A minibinder against a Bacteroidota 3-oxoacyl-ACP synthase

An exposed phenylalanine on a strand marked the binding site on this target, a 3-oxoacyl-ACP synthase from Bacteroidota, or possibly one domain of it. The site also included other nonpolar side chains, charged residues and the start of a helix.

Target sequence: MNYNEIKEALYTELNRLVELKIESASSSIESTTESKNSATKSTAGDKHETGRAMMERELALSISQLQKAQILKNELSKISLSRDFSKVEFGALVVTTLATYFISVGLGNIASKGEKCFAISAGSPIGQALMGRSEGEKLEFQGREIEIYQIV

Starting binder sequence: SFVDEVEAFQDAAREAAEEARREQGVSAAGAEQFLDGINENWDSADPERARSRMREGLRRISPDPAFIERVVERLSRALERVLEALRQ

Structure prediction before any mutation:
Amino acid sequence: MNYNEIKEALYTELNRLVELKIESASSSIESTTESKNSATKSTAGDKHETGRAMMERELALSISQLQKAQILKNELSKISLSRDFSKVEFGALVVTTLATYFISVGLGNIASKGEKCFAISAGSPIGQALMGRSEGEKLEFQGREIEIYQIV
Amino acid sequence: SFVDEVEAFQDAAREAAEEARREQGVSAAGAEQFLDGINENWDSADPERARSRMREGLRRISPDPAFIERVVERLSRALERVLEALRQ
Repeated sequence: MNYNEIKEALYTELNRLVELKIESASSSIESTTESKNSATKSTAGDKHETGRAMMERELALSISQLQKAQILKNELSKISLSRDFSKVEFGALVVTTLATYFISVGLGNIASKGEKCFAISAGSPIGQALMGRSEGEKLEFQGREIEIYQIV
Repeated sequence: SFVDEVEAFQDAAREAAEEARREQGVSAAGAEQFLDGINENWDSADPERARSRMREGLRRISPDPAFIERVVERLSRALERVLEALRQ
């Protein structure tokens, strides 16, 4: 595959992973809401408030995770696969001597169709080191020289 | 290699999250919150700040100090290997 096809495959995988996060959080909200409702209707009163308080905390955590996943989805939606990059910017796939980085969202290592990258945010330490750099540029990151081979 | 050590670190973090769910009663949402914190900040150059963030993140999901310190030590060793590979 050429690098444009590799980037498209990795972008599709990132969207798939975010959709799984949304589905998981949505499922947890639904499940916790049902358990909370059953605990509220229970006739076993002396443990009732403690169980409900726990489930309310779990519900709040699940809602927070849904909101975070929706933010990731929105960030990914800003990426155009047809855009040309002369410098490292948000949305670029950056091929370097150290690793391949997708400046997108901080989901860590991902793989699709036998190709790998690190999905990172622009604000991460390595993201900040790469931002604004050009093809062929060499930079130092944490004591190591990195060369940018290609920006896709 | 650097890439291999980063993958090992991230696998160790996933394993720790699963252990938290299985042994500490942590919810799926709590485990994901911990992993999000690791994925956002794993490449910090300051090992002591990284350890502090790991500990803080685990305290949000488990009250067990022995579990917290065991996981922090395991992840810190994995992160040290990442940093060492980076400097080669």

All structures and effects on binding described here came from computation, not from measurement.

In the 88-residue starting binder, helix 1 laid F2, V3 and V6 across that phenylalanine, F118, and the target's L98 and A99. Binder E7 paired with target K116, and binder Q10 met target N109. From helix 2, E32 and D36 formed salt bridges with target K21. Binder D43, in a loop, met target P125 and I126, while L86 in helix 4 rested among target L98, F141, Q142 and R144.

Each trial edited the best binder so far, called the reference, and was compared with it. Edits were carried forward only when they produced a new reference.

Trial 1 changed N to Y at position 39, in helix 2, and was predicted to be strongly deleterious. The asparagine had only grazed target G106 and L107, and the variant could not be placed reliably on the target. A large ring may not have fitted so near the target's backbone.

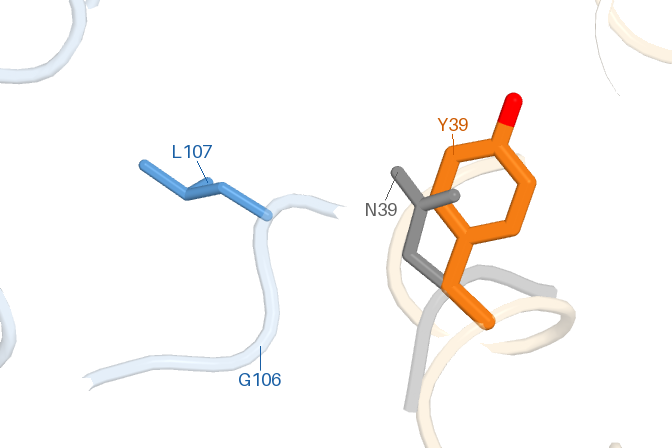
N to Y at position 39, overlaid on the reference pose, with the old side chain gray, the new one orange and target G106 and L107 blue. Here and below, any dashes link polar atoms that lie close in one sampled model; a bond that most other predictions lack is treated as absent in the text.

Trial 2 combined Q to D at position 24, G to V at position 30 and A to I at position 45. The set was expected to help and became the reference. Position 24 made no lasting contact in either form, and V30 merely brushed target E58 and L61. In the loop, I45 reached target F141 as well as Q142. Binder W42 also gained contact with target F118, and binder D43 with target I126. Added nonpolar packing was a plausible cause, though no edit was isolated.

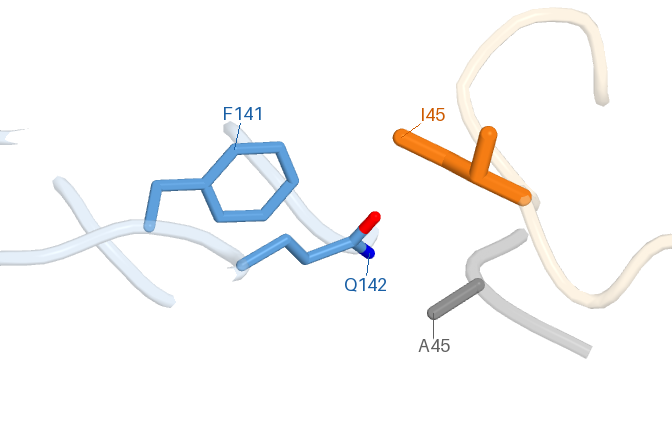
A to I at position 45, beside target F141 and Q142.

In trial 3, L to F at position 86 was expected to hurt. The ring kept the leucine's contacts with target L98 and R144 and added F141 and Q142, so the contacts did not explain the setback.

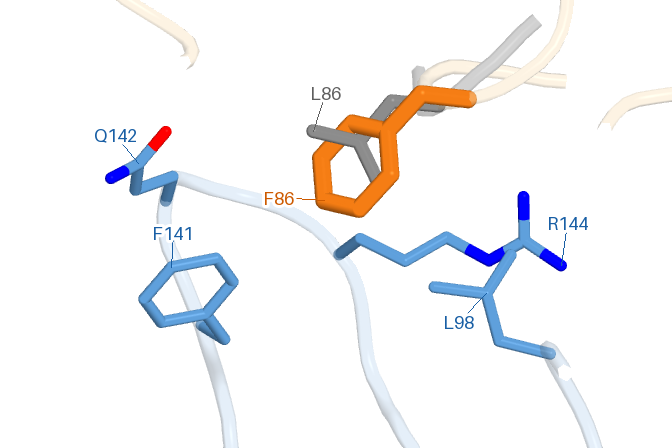
L to F at position 86, among target L98, F141, Q142 and R144.

Trial 4 changed Q to N at position 10, A to D at position 29 and E to W at position 40, and the prediction was strongly deleterious. No dependable binding arrangement emerged. Binder Q10 had hydrogen-bonded to the backbone of target N109, the backbone of binder A29 had bonded to target Q65, and binder E40 had skimmed target G106. A shortened amide, or a new acid near target E58, could have been responsible.

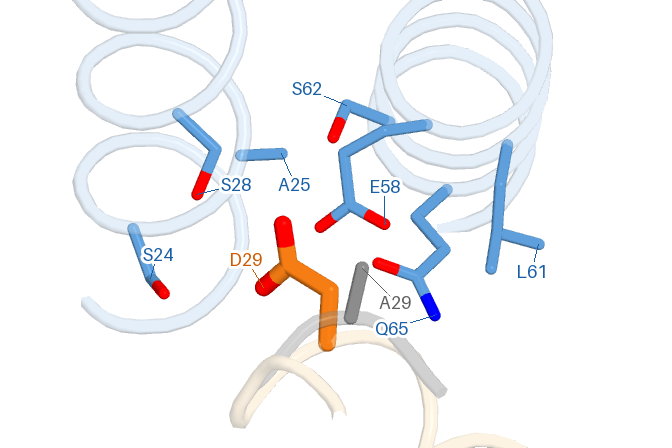
A to D at position 29, overlaid on the reference pose near target E58, L61 and Q65.

Trial 5 paired S to I at position 44 with L to F at position 86 and was predicted to be neutral. Loop position 44 traded a glancing contact with target P125 for one with Q142. F86 again reached target F141 and Q142, while binder E7 lost its hydrogen bond and packing with target N109. Gains and losses may have cancelled.

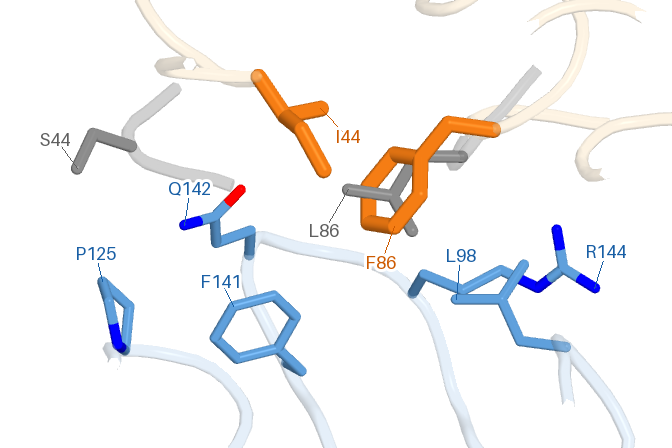
S to I at position 44 and L to F at position 86, with target L98, P125, F141 and Q142.

For trial 6, W to I at position 42 was expected neither to help nor to hurt. The smaller loop residue still lay against target F118, suggesting that the indole was dispensable. Other contacts shifted both ways, with binder D43 exchanging target P125 for I120 and binder V3 leaving F118.

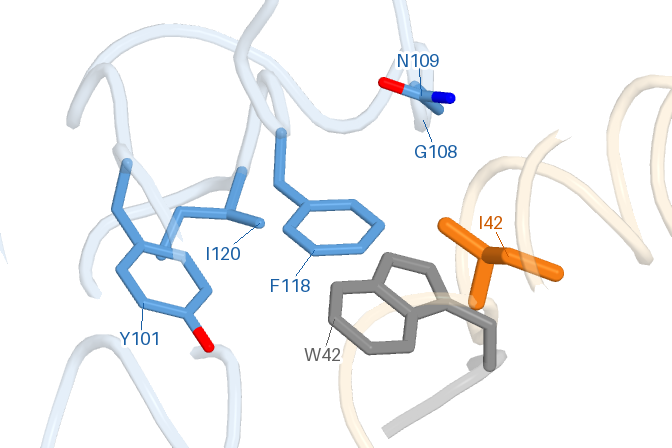
W to I at position 42, near target G108, F118 and I120.

Trial 7 introduced S to N at position 27, A to Y at position 29 and D to L at position 43. Together they were expected to hurt greatly, and the binder's placement became uncertain. The original residues had hydrogen-bonded to target E58, Q65 and the I126 backbone, respectively. A leucine side chain cannot accept a hydrogen bond, which offered one possible cause.

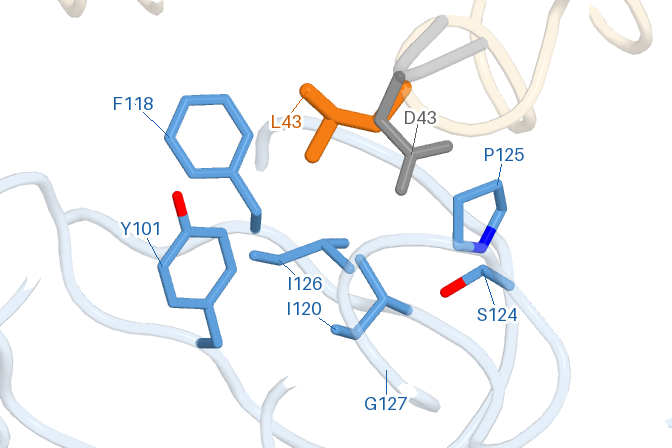
D to L at position 43, near target S124, P125 and I126.

In trial 8, D to E at position 36 and Q to F at position 88 were predicted to be highly deleterious. No convincing complex formed. Binder D36 had paired with target K21, whereas the terminal Q88 had scarcely met target R144. Glutamate preserved the charge, so its extra length or the new terminal ring may have been at fault.

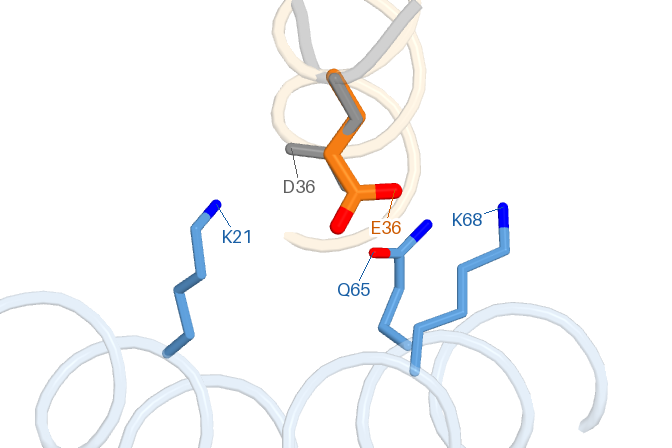
D to E at position 36, with target K21, Q65 and K68.

Trial 9 changed V to R at position 3, E to Q at position 32 and L to F at position 86, a set expected to hurt severely. The variant found no reliable position. Arginine put a charge where valine had met target A99 and F118, and glutamine removed a charge that had paired with target K21. Either could have contributed.

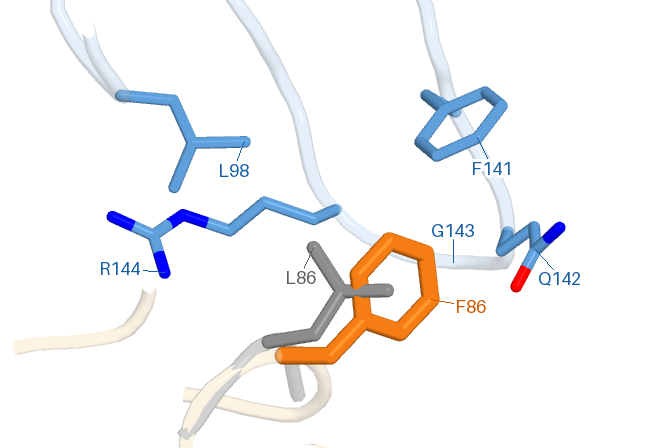
L to F at position 86, overlaid on the reference pose by target L98, F141 and R144.

Trial 10 joined W to I at position 42 with L to F at position 86. Predicted to be beneficial, the pair entered the reference. I42 lay against target G108, whereas tryptophan had met F118, and F86 added target F141 and Q142 to the leucine's contacts. Separately, these edits had been neutral and deleterious in the predictions. Perhaps the smaller loop residue let the binder settle in a way that suited the larger ring.

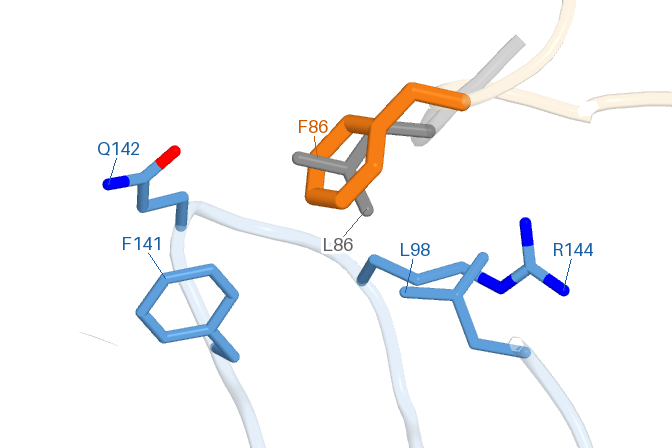
L to F at position 86, with target L98, F141, Q142 and R144.

Trial 11 made the edits F to V at position 2, I to Q at position 42 and D to W at position 43, and was predicted to be very deleterious. Its docking was unresolved. Binder F2 had covered target L98 and F118, I42 had met target G108, and D43 had hydrogen-bonded to target S124 and the I126 backbone. Each edit altered the size or polarity of a contact residue, so none could be singled out.

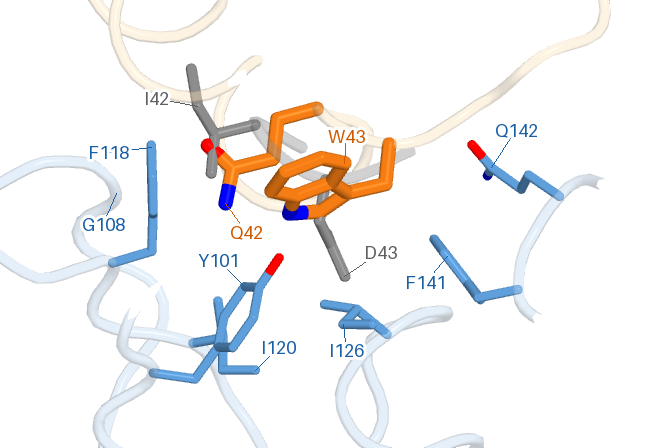
I to Q at position 42 and D to W at position 43, near target G108, F118 and I126.

Q to K at position 10, the sole edit of trial 12, was expected to hurt greatly. Lysine still touched target N109 but lost the hydrogen bond to its backbone, and the binder's packing against target A99, L107 and G108 lapsed. The longer, positive side chain apparently unsettled the fit along this strand.

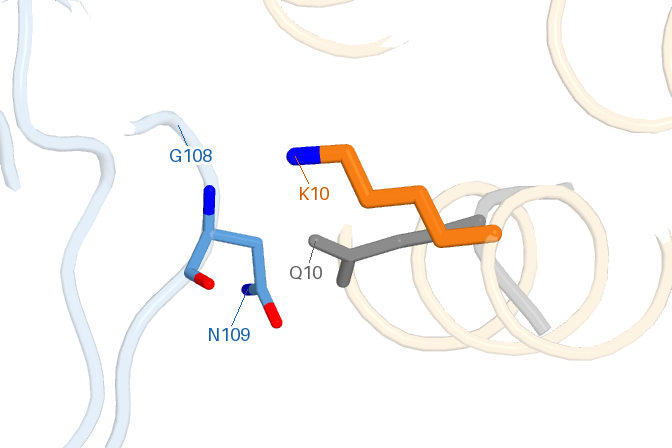
Q to K at position 10, beside target G108 and N109.

Trial 13 combined D to K at position 4, N to L at position 39 and F to H at position 86, with a strongly deleterious prediction. No trustworthy complex resulted. Binder D4 had sat at the edge of target K116, and binder N39 against target L107. Repulsion between the lysines, or a more polar ring beside target L98 and F141, might have explained the loss.

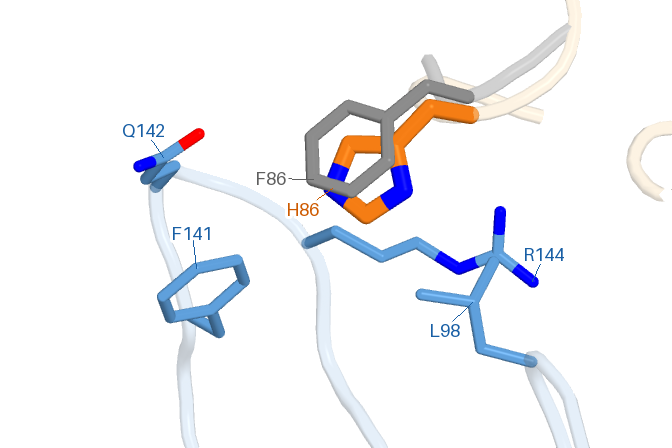
F to H at position 86, overlaid on the reference pose among target L98, F141, Q142 and R144.

Trial 14 changed V to G at position 30, in helix 2. This return to the starting residue was expected to help and was carried into the reference. Both residues only brushed target L61, so the contacts gave no explanation. The result hinted that valine had been a passenger in trial 2.

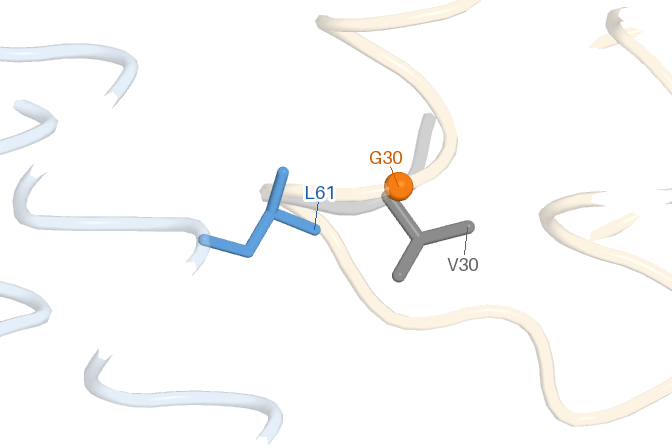
V to G at position 30, next to target L61.

In trial 15, Q to E at position 10 and F to L at position 86 were predicted to be strongly deleterious. E10 gained hydrogen bonding to target N109, but L86 retained only target L98, giving up F141, Q142 and R144. The loss at that patch, or the new charge, may have outweighed the added bonds.

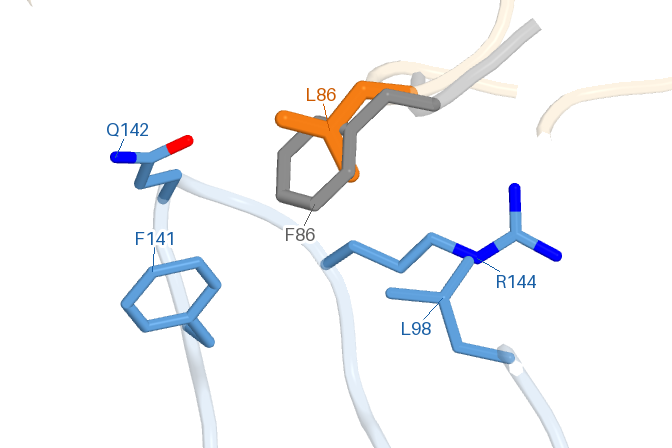
F to L at position 86, with target L98, F141, Q142 and R144.

Trial 16 changed D to F at position 43 and was expected to hurt severely. Aspartate had nestled against target P125 and I126, hydrogen-bonding to S124 and the I126 backbone. Phenylalanine lost all of this and just grazed target Q142. Backbone NH groups at the start of a helix lack partners within it, and a small carboxylate caps them well, which probably explained the preference.

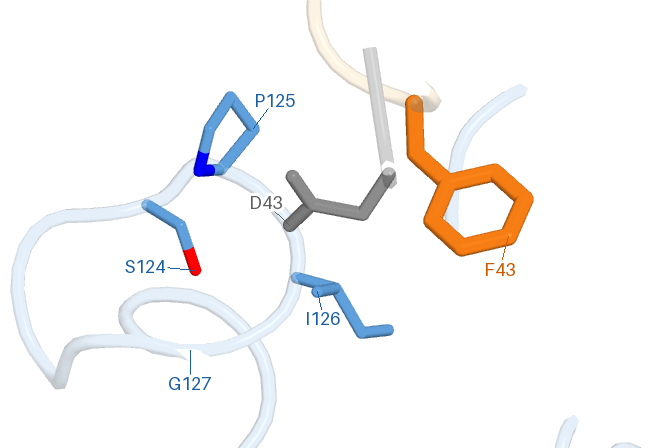
D to F at position 43, by target S124, P125, I126 and G127.

Trial 17 brought together E to M at position 7, E to Q at position 32 and F to Y at position 86. The predicted effect was highly deleterious. The salt bridges from positions 7 and 32 to target K116 and K21 disappeared, although binder D4 took up pairing with K116. Y86 exchanged packing against target F141 for a hydrogen bond to its backbone. The lost charges were a likely cause, but the hydroxyl could not be excluded.

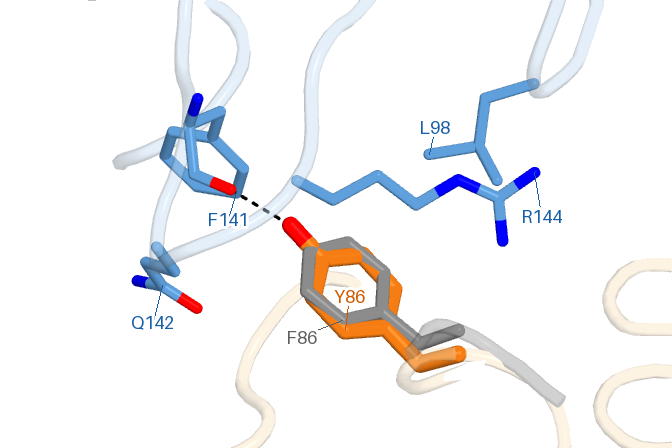
F to Y at position 86, among target L98, F141, Q142 and R144.

In trial 18, E to R at position 7, Q to N at position 10 and G to A at position 30 were expected to hurt greatly. The binder had no well-defined placement. Arginine set a like charge where glutamate had paired with target K116, and asparagine may have fallen short of target N109. Glycine had hardly touched target L61.

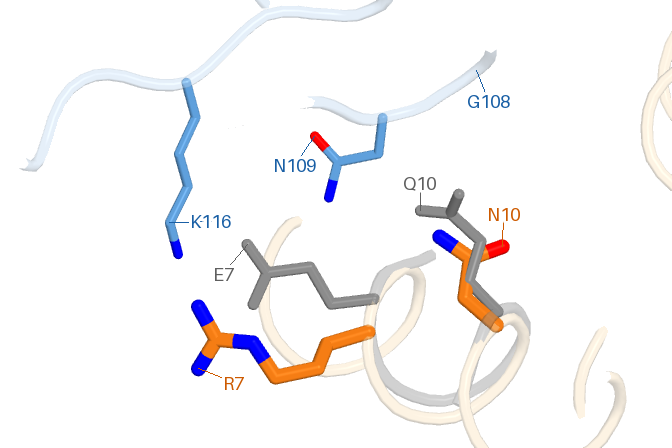
E to R at position 7 and Q to N at position 10, overlaid on the reference pose near target N109 and K116.

Trial 19 paired E to K at position 40 with I to V at position 45 and was predicted to be very deleterious. Position 40 still skimmed target G106, and position 45 still met target Q142, so the direct contacts left the result unexplained. Binder I42 and D43 lost their packing against target G108 and P125, respectively, suggesting a shifted loop.

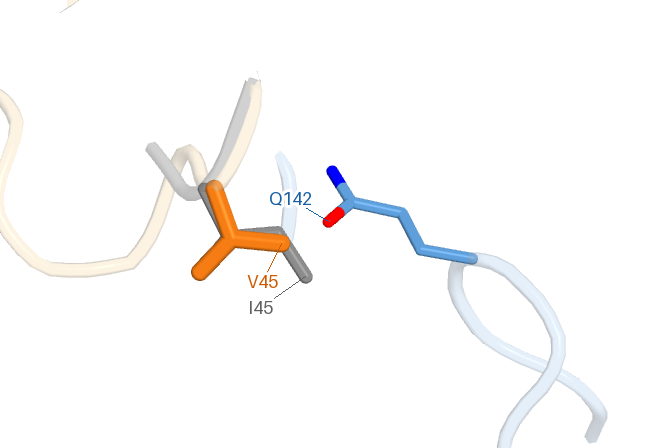
I to V at position 45, beside target Q142.

The best design overall was the reference from trial 14, which had a confidently modelled interface and was predicted to bind far better than the start. It carried Q to D at position 24, W to I at position 42, A to I at position 45 and L to F at position 86.

Final binder sequence: SFVDEVEAFQDAAREAAEEARREDGVSAAGAEQFLDGINENIDSIDPERARSRMREGLRRISPDPAFIERVVERLSRALERVLEAFRQ

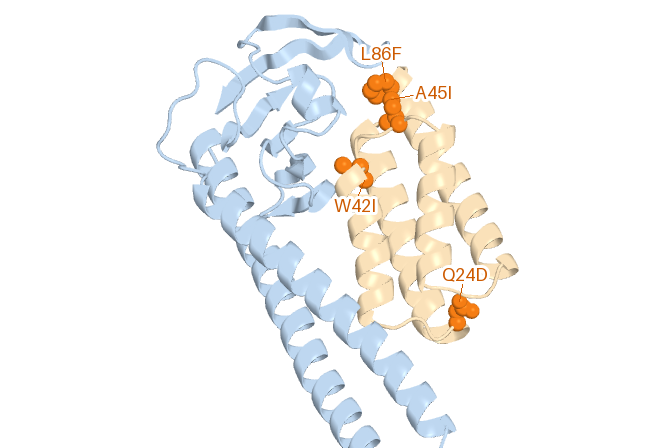
The final complex, with the target pale blue, the binder pale orange and side chains that differ from the start as orange spheres.

The predictions favored a binder with aspartate at position 43, capping the target helix at S124 to I126, and glutamine at position 10 against target N109. Single edits supported both choices. They also favored isoleucine at position 42 together with phenylalanine at position 86, the ring lying among target L98, F141, Q142 and R144. On the less direct evidence of combined edits, they favored acids at positions 7, 32 and 36 facing target K116 and K21, nonpolar residues at positions 2 and 3 over target L98, A99 and F118, and isoleucine at position 45 by target Q142.

The predictions argued against bulky nonpolar residues at position 43, tyrosine at position 39 and lysine at position 10, and more tentatively against neutralizing or reversing the acids that met the target's lysines. Extra contacts alone were a poor guide, since the same ring at position 86 was expected to hurt by itself and to help when paired with isoleucine at position 42.